Client: The target is UPF0301 protein CGSHiEE_01530 from Haemophilus influenzae.

Target sequence: MMELQGKFLIAMPHLDDYFNRTVVFMCEHNEQGSMGLVINQPTDLSIAELYSKLNFMMKNDRTFGNEMVVAGGPVHTERGFILHKNTLNAFQHTYKVTEELSMTTSADVVETLGSTFAPEKYLVALGCSSWGAGQLEKEISDNAWLVVSSKDQILFDMPYEDRYVAANQLLGIHPYNFALAQVGHS

Starting minibinder: RRRWRFFDFFLFPRRKVRDRYRETDNYTLYLNEDGETGYMIEDGEIYDVEIFSDDDDYVIFTAERRRR

Predicted structure:
Amino acid sequence: MMELQGKFLIAMPHLDDYFNRTVVFMCEHNEQGSMGLVINQPTDLSIAELYSKLNFMMKNDRTFGNEMVVAGGPVHTERGFILHKNTLNAFQHTYKVTEELSMTTSADVVETLGSTFAPEKYLVALGCSSWGAGQLEKEISDNAWLVVSSKDQILFDMPYEDRYVAANQLLGIHPYNFALAQVGHS
Amino acid sequence: RRRWRFFDFFLFPRRKVRDRYRETDNYTLYLNEDGETGYMIEDGEIYDVEIFSDDDDYVIFTAERRRR
């Protein structure tokens, strides 16, 4: 069994479907199938705007950056998935993805956003990507996806439009070769 | 078999909802006229819906399995 949970999938350039130029973070991978979240396709809904629409009792003292809700994939497009750094707080429906990352599907995590109780880093997605048993492995063997260990900076911090290139840059994994190419030694 | 059974945060584009909302592959959704509650049926289970927001762009709600 490939160990894909917690990895990035990088769509090969010849994928010309929904997943063209996508980076997928793998939340779950086992013998029954796989589930992941596309991380580089923002919607037009910011986290600040999402929060302002919600009728929570404690709305004061919230600070939001420019984070957007992302389109996580073509399945369950109406359902929220919150990928985040682990917290000491117990959220009602949380799945541990890695030693440092969890995914929560209950609204209680949303109530913490913008406050000091929020996860240190988080990504809010609508919809997910899924594969049946053995399907993702076959797609990888057919060169549909490249696989690389995830990085928090790519997953949470950098602009969405930069994430595809940044994830591809990890594939060379020797920054030396990539840095020489970028410095313009031609 | 469904891979994820513990969804309880939903955001739907409002243009897909007229009076009631039920357009998915896997569940039926009904939003009550009170603007605050509804119910969802998925895989034979009934979920109580609480509406957080219903505006021109989105209806946002949670769904929790109904207790016996």

Consultant: All structures and outcomes discussed here are computed predictions, and none is measured.

Client: What does F52L do in the binder's fifth strand?

Consultant: Predicted affinity is higher, so this mutant becomes the parent, the design that further substitutions build on. The starting design has no reliable placement on the target, whereas Leu52 rests against the target's Leu54 and Phe56. Leucine may fit this hydrophobic patch better than a rigid ring.

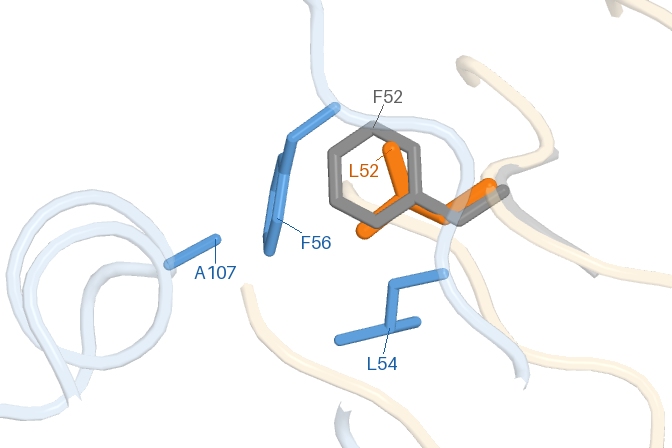
F52L beside target Leu54, Phe56 and Ala107, with the old side chain gray, the new one orange and target residues blue. In every panel, a dashed line is a polar contact in that particular model; the text goes by what most predictions agree on, which may be fewer bonds.

Client: And F12Y, in the first strand?

Consultant: It comes out behind in the prediction, and the parent stays. Phe12 lies against target Glu78, but with tyrosine the binder's placement becomes uncertain. The added hydroxyl may be hard to accommodate.

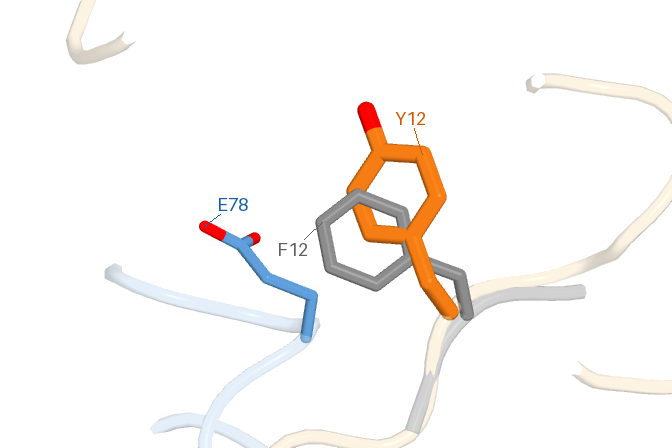
F12Y with target Glu78.

Client: What about R3H, in the binder's opening loop?

Consultant: Computed binding is essentially unchanged, so Arg3 stays. The arginine has no consistent partner, while histidine touches target Tyr95 and Met103 without evident benefit.

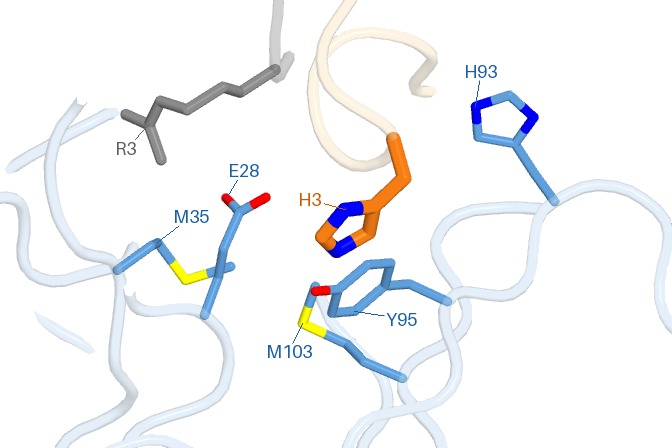
R3H near target Glu28, Met35, His93, Tyr95 and Met103, with the old binder overlaid on the new pose.

Client: How does the loop substitution D55N fare?

Consultant: It is a large predicted loss and is dropped. Asp55 forms a salt bridge with Lys53 on a target helix, and the mutant has no dependable pose. Asparagine is similar in size but neutral, which suggests that the charge matters.

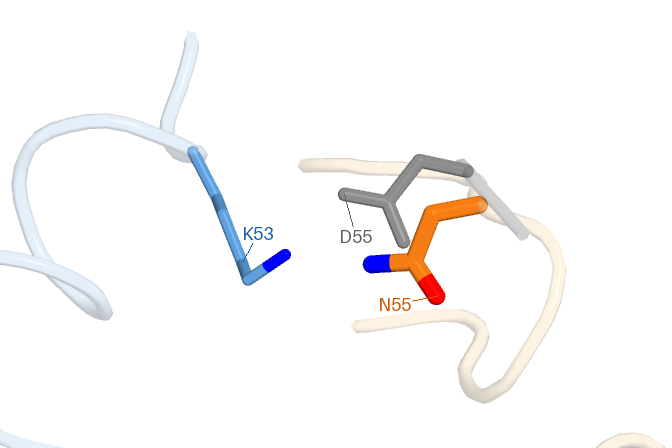
D55N and target Lys53, with the mutant overlaid on the parent's pose.

Client: What happens with F10G, in the first strand?

Consultant: Computed binding goes down, so Phe10 remains. Its ring leans on target Glu78 and Arg79, while the glycine mutant cannot be placed with confidence. Glycine removes that contact surface and probably loosens the strand too.

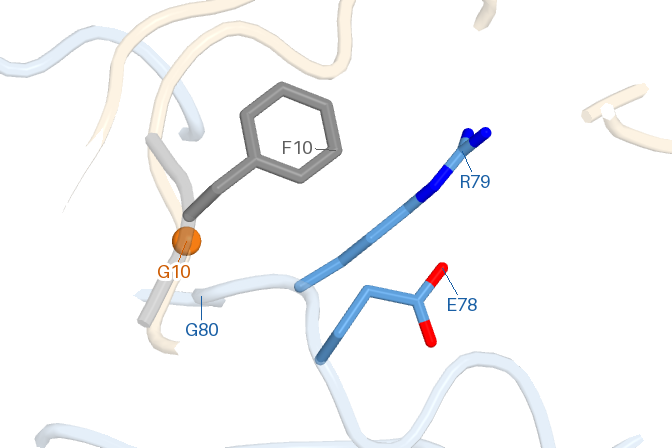
F10G with target Glu78, Arg79 and Gly80.

Client: And L11I, next door?

Consultant: This mutant scores above the parent and replaces it. Both residues touch target Leu45 and Leu126 and share a backbone hydrogen bond with Glu78, but isoleucine also reaches the target's helical Leu50. Its beta-branched shape suits strands and may fill this hydrophobic spot better.

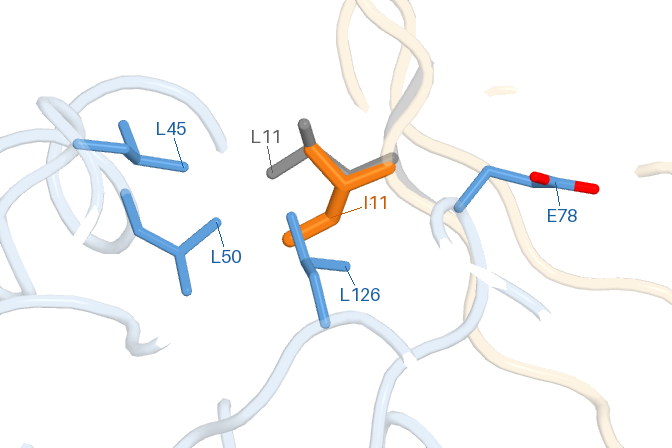
L11I among target Leu45, Leu50, Glu78 and Leu126.

Client: Suppose R5E and F7P enter the opening loop together?

Consultant: The pair gives a predicted gain, and both carry forward. Arg5 has no lasting contact, whereas Glu5 touches target His93 and makes a backbone hydrogen bond to Thr105, contacts that binder Phe6 gives up. Pro7 keeps the phenylalanine's contacts with target Arg79, Phe81 and Thr105, trades His76 for Gly80, and adds a backbone hydrogen bond to Arg79.

Nearby, binder Trp4 now meets target Phe81, and binder Arg3 gains a backbone hydrogen bond to target Glu28. The loop seems to resettle as a whole, and neither substitution can be credited alone.

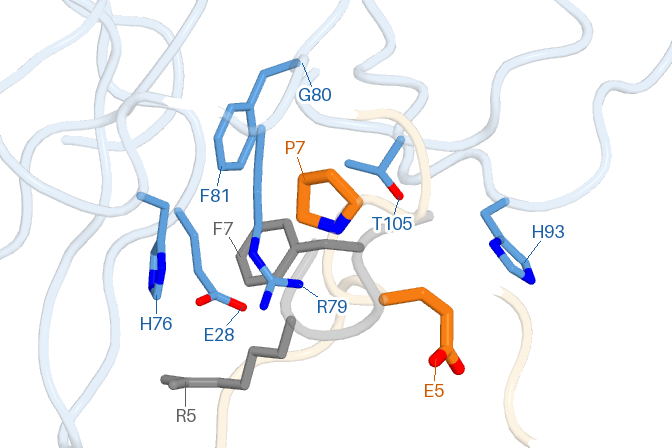
R5E and F7P with target Glu28, His76, Arg79, Gly80, Phe81, His93 and Thr105.

Client: What does R3H do in this version of the loop?

Consultant: It scores about level with the parent and is not kept. Both residues touch target Tyr95 and make the backbone hydrogen bond to Glu28. Histidine adds another hydrogen bond to Glu28, but among the changes elsewhere, binder Lys16 loses its salt bridge to target Glu78. These effects may cancel.

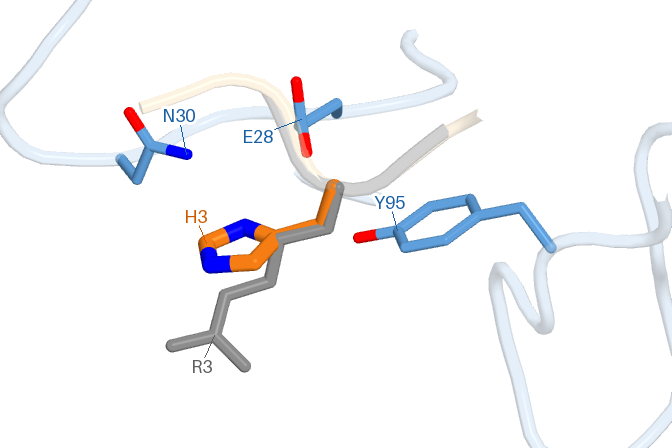
R3H with target Glu28, Asn30 and Tyr95.

Client: How about F9M, in the first strand?

Consultant: Predicted affinity is lower, so Phe9 stays. Both residues pair with the backbone of target Gly80 and touch the helical Ala107 and Val110, so the contacts don't explain the difference. Perhaps a rigid ring fills the space better than flexible methionine.

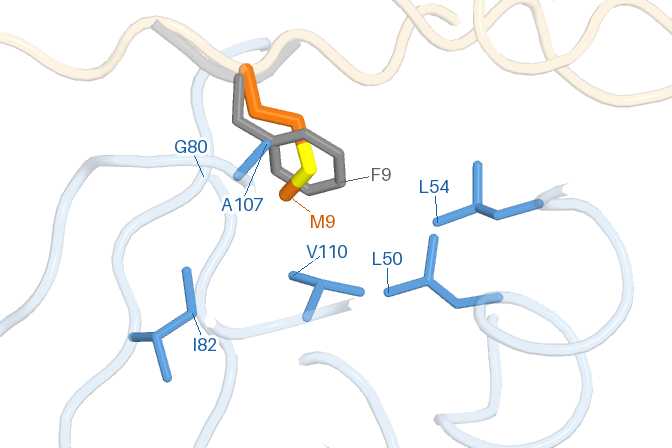
F9M among target Leu50, Leu54, Gly80, Ile82, Ala107 and Val110.

Client: And F12V, further along that strand?

Consultant: It comes out ahead in the prediction and is the new parent. Valine sits against target Glu78, as phenylalanine does. That glutamate loses its salt bridge with binder Lys16 but gains one with binder Arg22, plus a hydrogen bond from binder Tyr27. A smaller side chain may let these partners approach, which would also fit the loss with bulkier tyrosine.

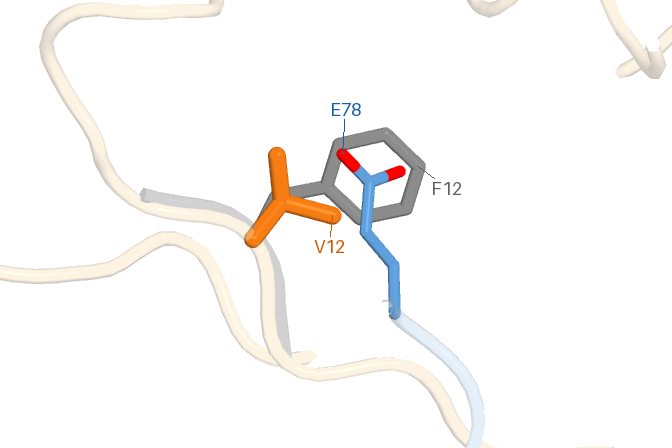
F12V with target Glu78.

Client: What follows from Y27R, in a binder loop?

Consultant: Computed binding goes down sharply, and Tyr27 is retained. Its hydrogen bond to target Glu78 becomes a salt bridge, but the arginine also lies close to the target's positive Arg79. Repulsion may outweigh the new pairing. Binder Asp8 also loses touch with target Ser106.

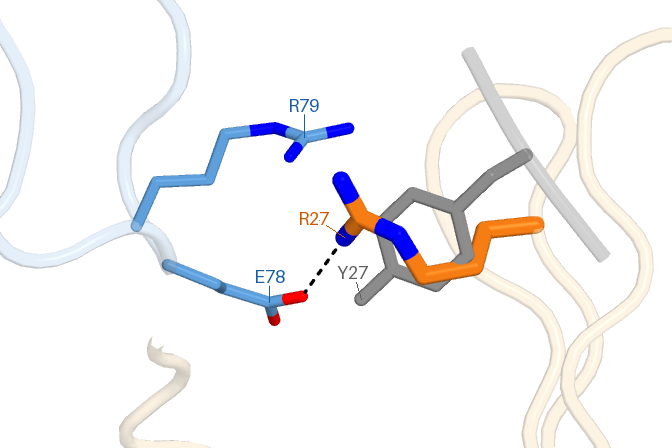
Y27R with target Glu78 and Arg79.

Client: Back in the opening loop, what about R3P?

Consultant: That is a large predicted gain, and the mutant becomes the parent. Proline keeps the contact with target Tyr95 but gives up the backbone hydrogen bond to Glu28. Binder Arg2 now forms a salt bridge with that glutamate and a hydrogen bond to target Ser130, while binder Trp4 gains a backbone hydrogen bond to target Arg79.

Although binder Glu5 and Phe6 lose contacts, proline's restricted backbone may position its neighbors in a way that arginine and histidine do not.

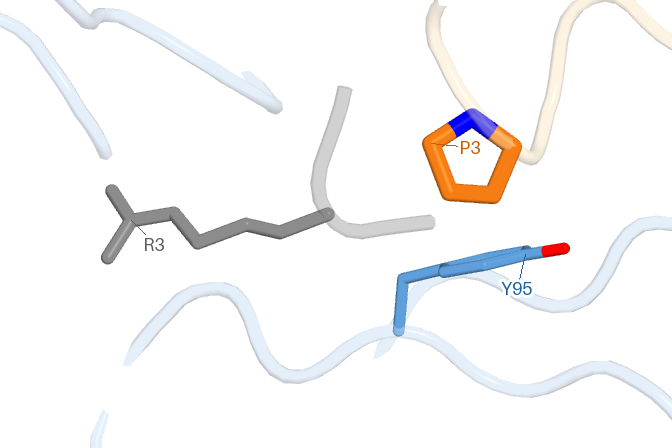
R3P and target Tyr95, with the old binder overlaid on the new pose.

Client: And W4R, beside it?

Consultant: It scores far below the parent and is set aside. Trp4 nestles among target Met35, Phe81, Tyr95, Met103 and Cys128, with hydrogen bonds to Glu28 and Arg79. Arginine finds no stable partner, the binder shifts, and its Arg2 and Pro3 lose contacts too. This largely hydrophobic pocket probably needs the broad ring to anchor the loop.

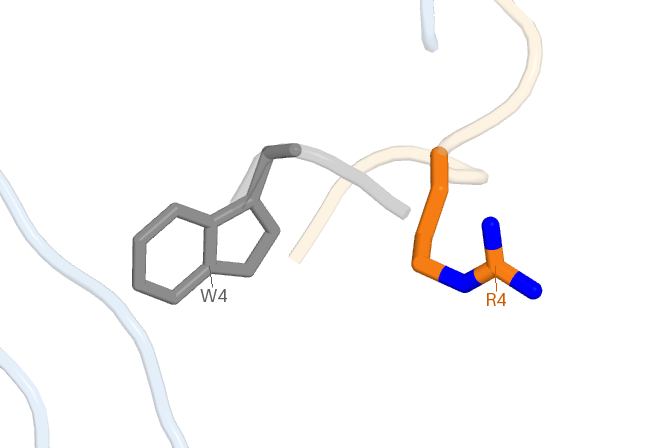
W4R with the old binder overlaid on the new pose and no target residue near enough to draw.

Client: What does I11L do in the current parent's first strand?

Consultant: Predicted affinity is much lower, so Ile11 stays. Either residue touches target Leu50 and Leu126 and pairs with the Glu78 backbone, so local contacts don't account for it. Further away, binder Trp4 and Phe6 lose their backbone hydrogen bonds to target Arg79. Isoleucine may hold the strand in a way that supports the loop, consistent with its earlier advantage.

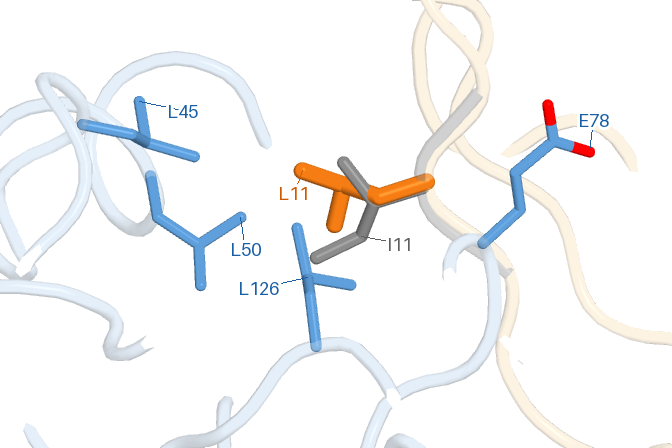
I11L among target Leu45, Leu50, Glu78 and Leu126.

Client: And F10E, in the same strand?

Consultant: Computed binding holds about steady, and the parent keeps Phe10. Glutamate gives up the contact with target Glu78 but still lies against Arg79 and adds a salt bridge to it. Meanwhile, binder Trp4 loses contact with target Tyr95 and Met103, possibly offsetting that pairing. Given the loss with glycine, this position seems to need a side chain, though not necessarily a ring.

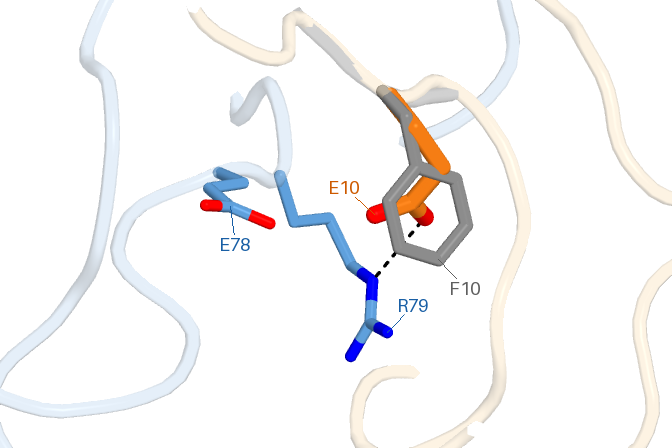
F10E with target Glu78 and Arg79.

Client: Which design is best overall?

Consultant: The one carrying R3P, R5E, F7P, L11I, F12V and F52L, which comes out far ahead of the start and has a confidently predicted interface.

Its sequence: RRPWEFPDFFIVPRRKVRDRYRETDNYTLYLNEDGETGYMIEDGEIYDVEILSDDDDYVIFTAERRRR

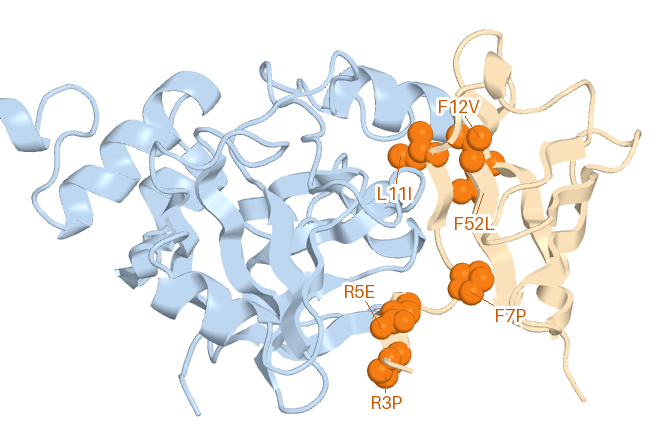
The final complex, with the target pale blue, the binder pale orange and side chains that differ from the start as orange spheres.

Client: So what does this target want from a binder?

Consultant: The predictions favor a strand that pairs with the backbone of target Gly80 and Glu78, carrying aromatic Phe9, beta-branched Ile11 and small Val12, with phenylalanine or glutamate at position 10. Before that strand, they favor Trp4 in the hydrophobic pocket and Pro3 beside it, with binder Arg2 reaching target Glu28. Binder Glu5 and Pro7 are supported only as a pair.

At the target helix bearing Lys53 and Leu54, they favor the binder's negative Asp55 and aliphatic Leu52. They disfavor neutralizing Asp55, putting arginine at binder position 4 or 27, and placing methionine at 9, glycine at 10, leucine at 11 or tyrosine at 12.